# Nanobody mutations against UPF0102 protein GBA63_10065

The target is UPF0102 protein GBA63_10065 from Rubrobacteraceae.

Target sequence: MPGPPPELRRGLGLNNRPSGKRGERLARRFLEERGYTVVDQNYRTRHGELDLVASKDGTLVVVEVKLRRGTGFGDPLEAITLRKQRTIRAITEEYLLEKSPTFHTLRFDAIGILARSDGVRISHVTDAF

Starting nanobody, numbered sequentially: QVQLQESGGGLVQPGGSLRLSCAASGTIFGGYFMGWYRQAPGKERELVASIIFESRLKYAESVEGRFTISRDNVKNTLYLQMNSLKPEDTAMYYCRDLLYSSWGQGTQVTVSS

Structure prediction before any mutation:
């Protein structure tokens, strides 16, 4: 079922694209199942937001999540634009100054989620940008 | 854009010392989150040392106690002091800005009698 759960009915005011928050929940679970700890989610600044911030083995990982629906021509991850990459890095600098997390190295990943009628396909690209 | 230039490599005898330098240009960003990596022939790049802000330091287990990472904020330069060098330290050494994933071109360190 690619759409939202039935409990996300019209009466709840959830008529937007059903993929936003669900994509991030799927990505979070995917990472946690693989040994990551999600340390922050939807960190917002005046310049935009980071989707997920995760940690594993001293590596802090900023994860951009992209959800697509449809037939799935090729890779569910499309290239993140250079402008988006610069924005994510700028927000990350602000995050590091504000939160002072413990880490030894930093990585920028992407998770693509292709939602089809017969299920979802999740791709995780480490060092994606 | 941050541009990085390594220097200070060379040929040295086992037990000797070298100090690597990494000069950063375009310095509005970078310098808070820096690291040294190395790559021996046929191997993957590995983290040697990182410095977060001015004082949060991490070293690879194989170099702890022998190498020291530091930063000169006035010169905008990252250093790696390498003491008690061993043949297994032979590699191309790269400095990196972790936030922008920028790499220098590398400087060769060769430890051999």
């Amino acid at each position: 079922m690619p759409g939202p759960p039935p409990e996300l009915r019209r009466g709840l005011g959830l008529n937007n694209r059903p993929s936003g928050k669900r994509g991030e929940r799927l990505a979070r679970r995917f990472l946690e199942e693989r040994g990551y700890t999600v340390v922050d989610q939807n960190y917002r600044t005046r310049h935009g937001e980071l989707d997920l911030v995760a940690s594993k083995d001293g590596t802090l990982v900023v994860v951009e999540v992209k959800l697509r629906r449809g037939t799935g021509f090729g890779d569910p991850l499309e290239a993140i634009t250079l402008r988006k990459q610069r924005t994510i890095r700028a927000i990350t600098e602000e995050y590091l100054l504000e939160k002072s997390p413990t880490f030894h190295t930093l990585r920028f990943d992407a998770i693509g989620i292709l939602a089809r009628s017969d299920g979802v396909r999740i791709s995780h690209v480490t060092d994606a940008f | 854009q941050v541009q990085l230039q390594e220097s200070g490599g060379g040929l040295v005898q086992p037990g000797g010392s070298l100090r690597l330098s990494c000069a950063a240009s375009g310095t509005i960003f970078g310098g808070y989150f820096m690291g040294w990596y190395r790559q021996a022939p046929g191997k993957e790049r590995e983290l040697v040392a990182s410095i977060i802000f001015e004082s949060r330091l991490k070293y690879a287990e194989s170099v702890e106690g022998r190498f020291t990472i530091s930063r000169d904020n006035v010169k905008n330069t990252l250093y790696l002091q390498m003491n008690s060098l061993k043949p297994e330290d032979t590699a191309m050494y790269y400095c990196r800005d972790l936030l922008y994933s920028s790499w220098g071109q590398g400087t060769q360190v060769t430890v051999s009698s």

All structures and outcomes here are computed predictions, not measurements.

## Step 1: I52Q/L98Q

Q: The binder's Ile52 (CDR2) packs against target Phe103, while its Leu98 (CDR3) only grazes target His104, Thr105, Leu106 and Phe108. Is I52Q/L98Q a predicted improvement over the start?

A: Yes, and it becomes the working design. Gln52 keeps the Phe103 packing and hydrogen-bonds to that residue's backbone. Gln98 packs against Thr105 and Leu106 and bonds to the Leu106 backbone. The amides probably satisfy exposed backbone groups, though this step cannot divide the credit.

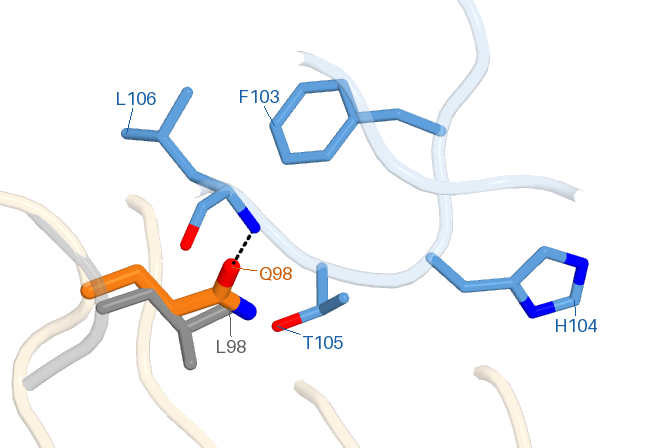
L98Q beside target Phe103 to Leu106, with the old side chain gray, the new one orange and target residues blue. These views use one predicted model apiece and draw its polar contacts as dashes; the description keeps to bonds found in a majority of the models.

## Step 2: R56A

Q: The binder's Arg56 (CDR2) brushes the target loop at Ser100, Pro101 and Thr102. Does R56A retain less predicted affinity than the working design?

A: No, it retains about the same, and Arg56 stays. Ala56 makes no lasting contact and the pose shifts. Binder Gln52 loses target Phe103, but new contacts with target Arg89, His104 and Leu106 may compensate.

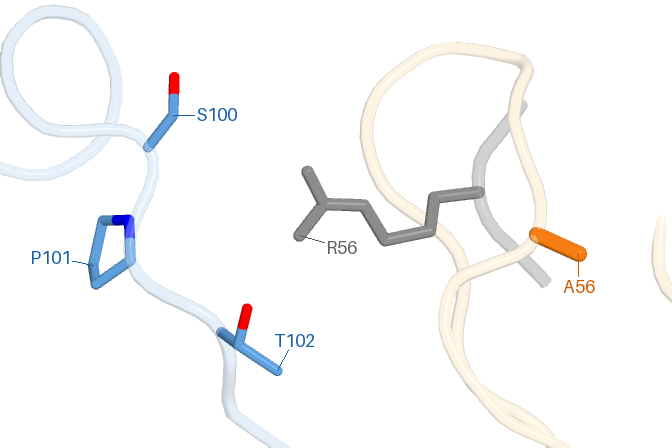
R56A beside target Ser100, Pro101 and Thr102.

## Step 3: Q52N/Q98E

Q: The binder's Gln52 bonds to the backbone of target Phe103, and its Gln98 to that of Leu106. Is Q52N/Q98E predicted to enhance affinity, reduce it or leave it unchanged?

A: It sharply reduces predicted affinity and is dropped. No reliable binding pose emerges. Asparagine has a shorter reach, and glutamate cannot donate a hydrogen bond to a backbone carbonyl, so either could be responsible.

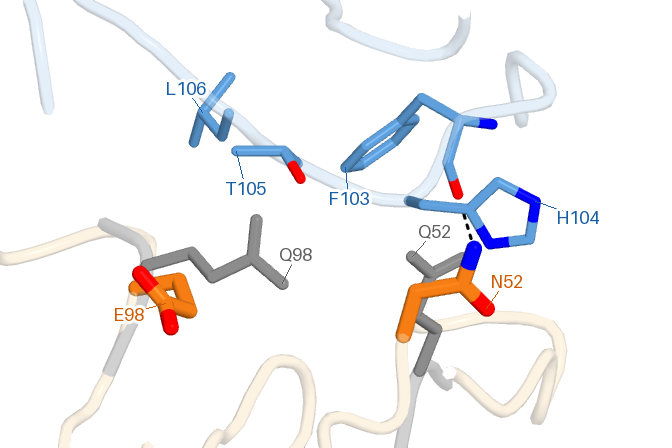
Q52N/Q98E with target Phe103 to Leu106.

## Step 4: R56T

Q: The binder's Arg56 still only skims target Ser100 to Thr102. Does R56T improve on the working design's predicted binding?

A: No, it is on par, and the working design stands. Like alanine, threonine finds no stable contact, suggesting that this position contributes little at this stage.

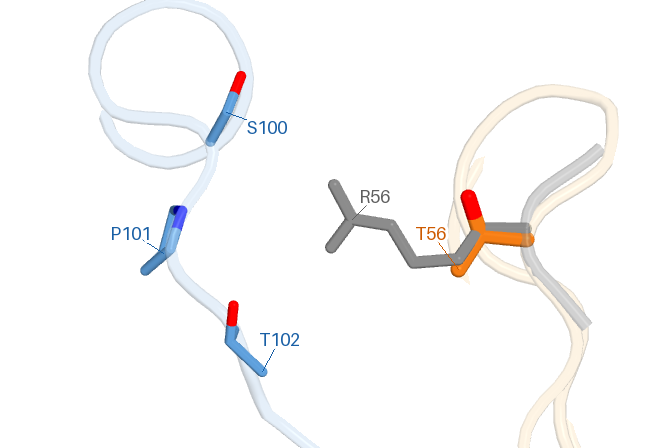
R56T beside target Ser100, Pro101 and Thr102.

## Step 5: Q52I/Q98H

Q: The binder's Gln52 rests on target Phe103, and its Gln98 on Thr105 and Leu106. Is Q52I/Q98H expected to retain less affinity?

A: Yes, far less, and it is discarded. The model cannot place the binder with confidence. Ile52 is compatible with a pose in the starting design, so suspicion falls on the rigid His98 ring or on the combination.

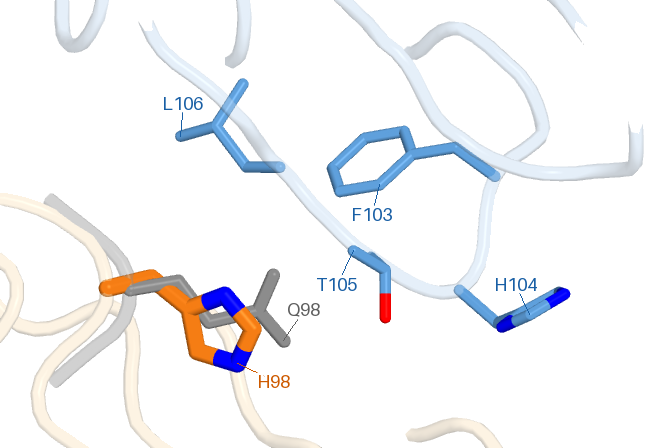
Q98H with target Phe103 to Leu106.

## Step 6: Q52D

Q: The binder's Gln52 both packs against and hydrogen-bonds to target Phe103. Would Q52D be affinity-enhancing, affinity-reducing or neutral in the prediction?

A: Strongly affinity-reducing, so Gln52 stays. This mutation alone leaves the pose uncertain. A short, charged side chain is probably a poor partner for the phenylalanine ring.

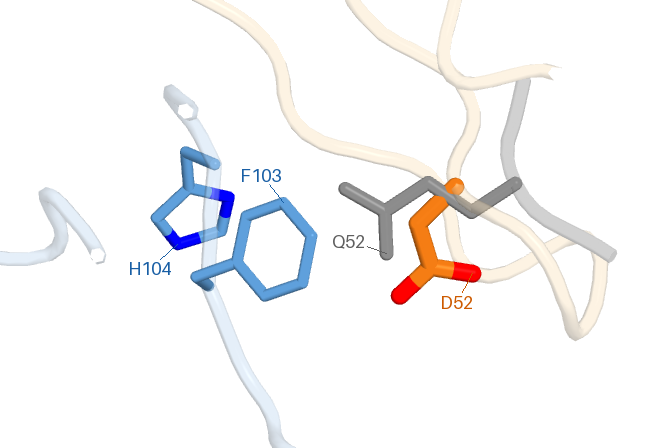
Q52D with target Phe103 and His104.

## Step 7: R96S

Q: The binder's Arg96 (CDR3) lightly touches target Leu106 and Asp127. Is R96S a predicted improvement?

A: No, it is a step backward, and Arg96 is kept. Ser96 has no persistent contact, and binder Tyr37 loses its hydrogen bond to target Thr105, although binder Ser101 regains one to target Arg89. Arginine may support neighbouring side chains or offer favorable charge near Asp127.

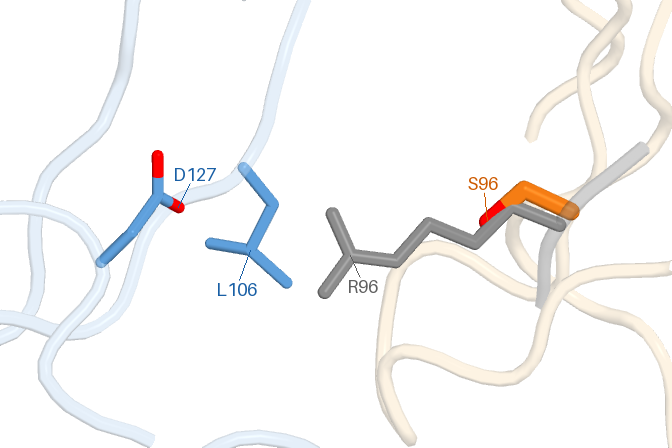
R96S with target Leu106 and Asp127.

## Step 8: Q52K

Q: The binder's Gln52 offers a neutral amide to the backbone of target Phe103. Does Q52K retain less predicted affinity?

A: Yes, much less, and it is set aside. Again there is no trustworthy pose. Since aspartate also fares badly, this site seems to disfavor charge of either sign.

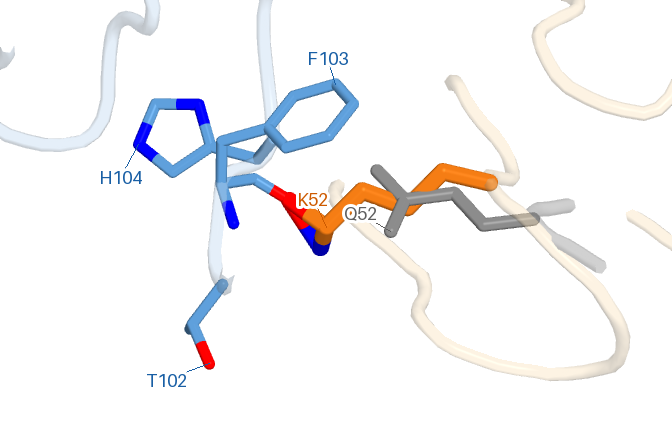
Q52K with target Thr102, Phe103 and His104.

## Step 9: F33W

Q: The binder's Phe33 (CDR1) packs against Leu96 on a target helix and Phe103 on the following loop. How does F33W classify: predicted to enhance affinity, reduce it or be neutral?

A: It enhances predicted affinity and joins the working design. Trp33 keeps those partners and also reaches target Glu93 and Leu97. The larger ring system probably covers this mostly hydrophobic patch more fully.

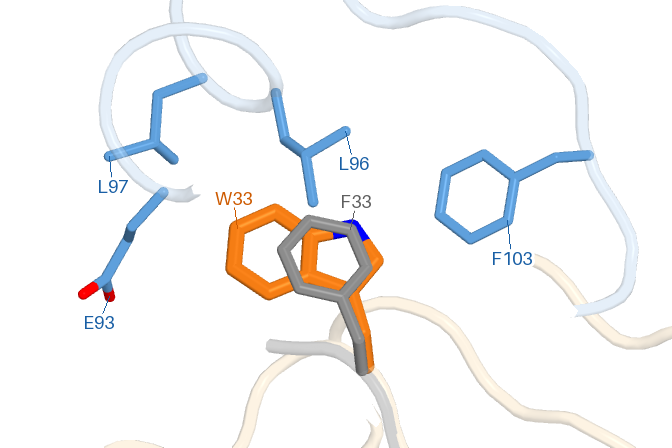
F33W with target Glu93, Leu96, Leu97 and Phe103.

## Step 10: W33L

Q: The binder's Trp33 spans target Glu93, Leu96, Leu97 and Phe103. Does W33L improve predicted binding?

A: No, it is a large step backward, and Trp33 remains. Leu33 touches target Leu96, Phe103 and Leu106 but gives up Glu93 and Leu97. Binder Gln98 also loses a bond to the target's His104 backbone. Hydrophobicity alone seems insufficient here, and a broad aromatic face appears to matter.

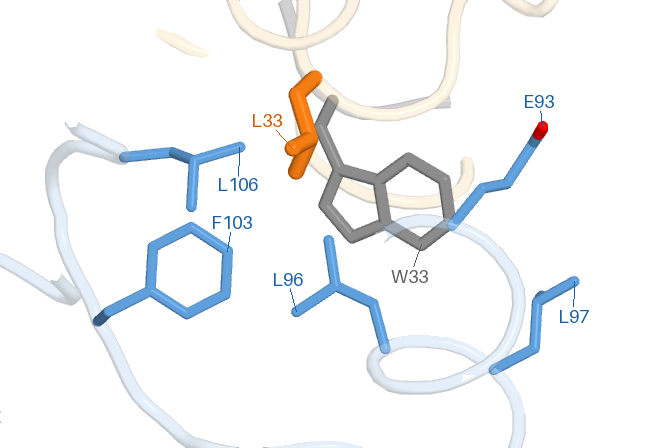
W33L with target Glu93, Leu96, Leu97, Phe103 and Leu106.

## Step 11: K58H

Q: The binder's Lys58 (CDR2) lies against target His104. Is K58H expected to retain less affinity than the working design?

A: No, it is predicted to hold far more, and it is carried forward. His58 both packs against and hydrogen-bonds to His104, which a compact polar ring probably suits better than a flexible, charged chain. Binder Arg56 and Arg96 gain bonds to the backbones of target Ser100 and Leu106, respectively, while binder Leu99 and Tyr100 lose some packing.

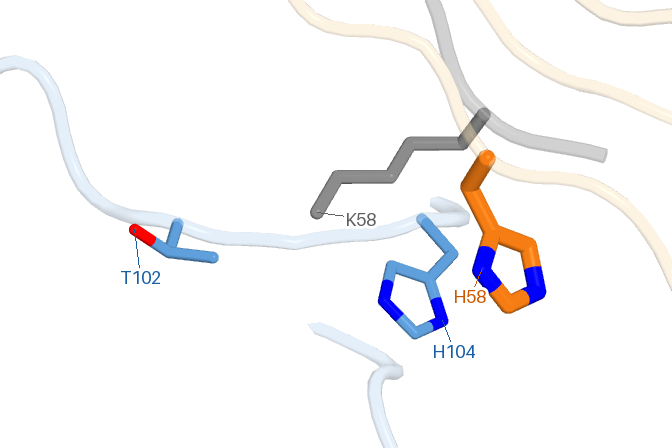
K58H with target Thr102 and His104.

## Step 12: Q98L

Q: The binder's Gln98 now hydrogen-bonds to target Thr105 and the backbones of His104 and Leu106. Is Q98L predicted to be affinity-enhancing, affinity-reducing or neutral?

A: Affinity-reducing, so Gln98 is retained. Leu98 still packs against Thr105 and Leu106, but its side chain cannot hydrogen-bond. Binder Arg56 also loses its bonds to the target loop. This isolated reversal suggests that the amide is valuable in its own right.

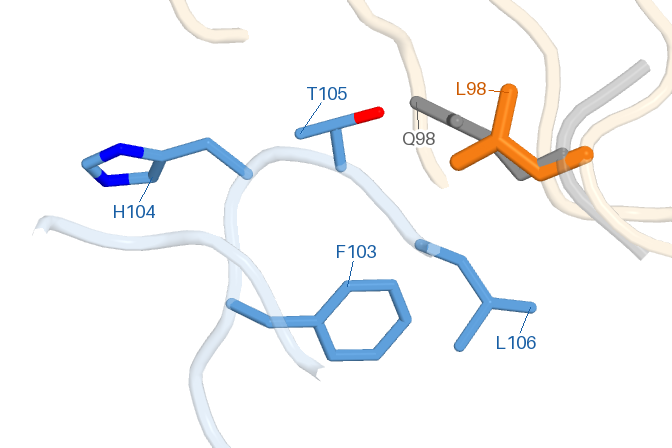
Q98L with target Phe103 to Leu106.

## Step 13: S101A

Q: The binder's Ser101 (CDR3) hydrogen-bonds to target Arg89 and the Phe129 backbone. Is S101A an improvement in the prediction?

A: No, it is a setback, and Ser101 stays. Ala101 has no consistent contact. Binder Tyr100 picks up target Arg89 and Glu93, but apparently cannot make up for the missing hydroxyl and the contacts lost elsewhere.

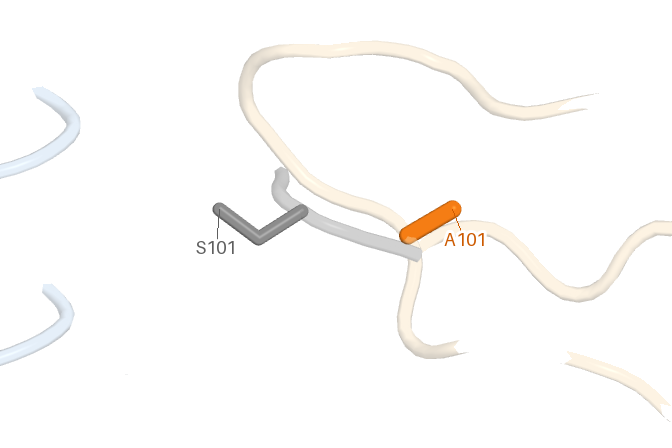
S101A, with the old binder overlaid on the new pose and no target residue near enough to draw.

## Step 14: S50D/L99I

Q: The binder's Ser50 (CDR2) packs against target His104 and bonds to its backbone. Binder Leu99 (CDR3) packs against target Thr92 and Glu93, and its backbone bonds to Arg89. Does S50D/L99I retain less predicted affinity?

A: Yes, far less, and neither mutation is kept. Asp50 only grazes target Phe103 and His104, and binder His58 loses its His104 bond. Ile99 keeps the Arg89 bond and packs against target Arg89, Glu93, Leu96 and Leu106, but leaves Thr92. Disruption around His104 is a plausible cause, though the two effects cannot be separated.

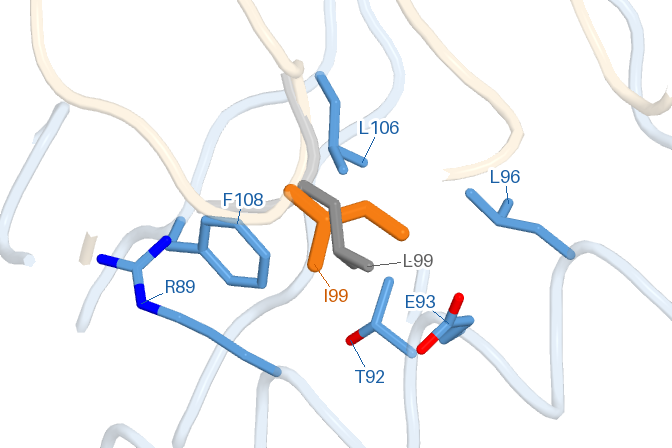
L99I with target Arg89, Thr92, Glu93, Leu96, Leu106 and Phe108.

## Step 15: L99F

Q: The binder's Leu99 sits against Thr92 and Glu93 on the target helix. Does the prediction class L99F as affinity-enhancing, affinity-reducing or neutral?

A: Strongly affinity-reducing, so Leu99 stays. Phe99 keeps the backbone bond to target Arg89 and packs against Arg89 and Glu93 but, like isoleucine, misses Thr92. Binder Trp33 also loses target Glu93 and Leu97, suggesting that the ring disturbs a fit that leucine's shape allows.

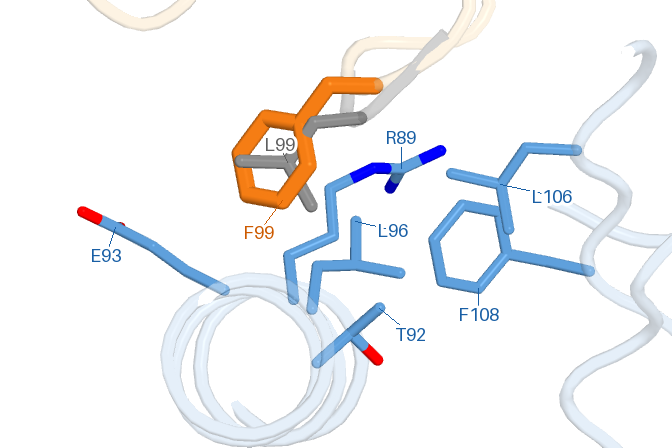
L99F with target Arg89, Thr92, Glu93, Leu96, Leu106 and Phe108.

## The final design

The best design carries F33W/I52Q/K58H/L98Q. It is predicted to bind far better than the start, with a confidently modelled interface.

Final sequence: QVQLQESGGGLVQPGGSLRLSCAASGTIFGGYWMGWYRQAPGKERELVASIQFESRLHYAESVEGRFTISRDNVKNTLYLQMNSLKPEDTAMYYCRDQLYSSWGQGTQVTVSS

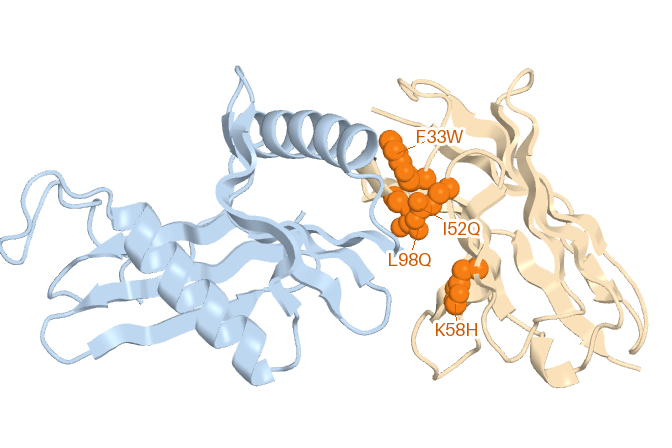
The final complex, with the target pale blue, the binder pale orange and the side chains that differ from the start as orange spheres.

## What the target wants

Along the target's Phe103 to Leu106 stretch, the predictions favor neutral side chains that both pack and hydrogen-bond: binder Gln52 at Phe103, His58 at His104 and Gln98 along His104 to Leu106. Binder Ser50 and the framework residues Tyr37 and Leu47 complete this surface.

On the target helix, they favor a broad aromatic, binder Trp33, bridging Glu93, Leu96 and Leu97 to the loop's Phe103. They also favor leucine at binder position 99, against Thr92 and Glu93, and the binder's Ser101 hydroxyl near Arg89 and Phe129. Binder Arg96 is worth keeping. Position 56 tolerates smaller residues early on, but is untested once its arginine bonds to the target's Ser100 and Pro101 backbones.

In the binder, the predictions argue against charge at position 52, a smaller side chain at 33, phenylalanine at 99, and removing the hydrogen-bonding groups at 98 or 101.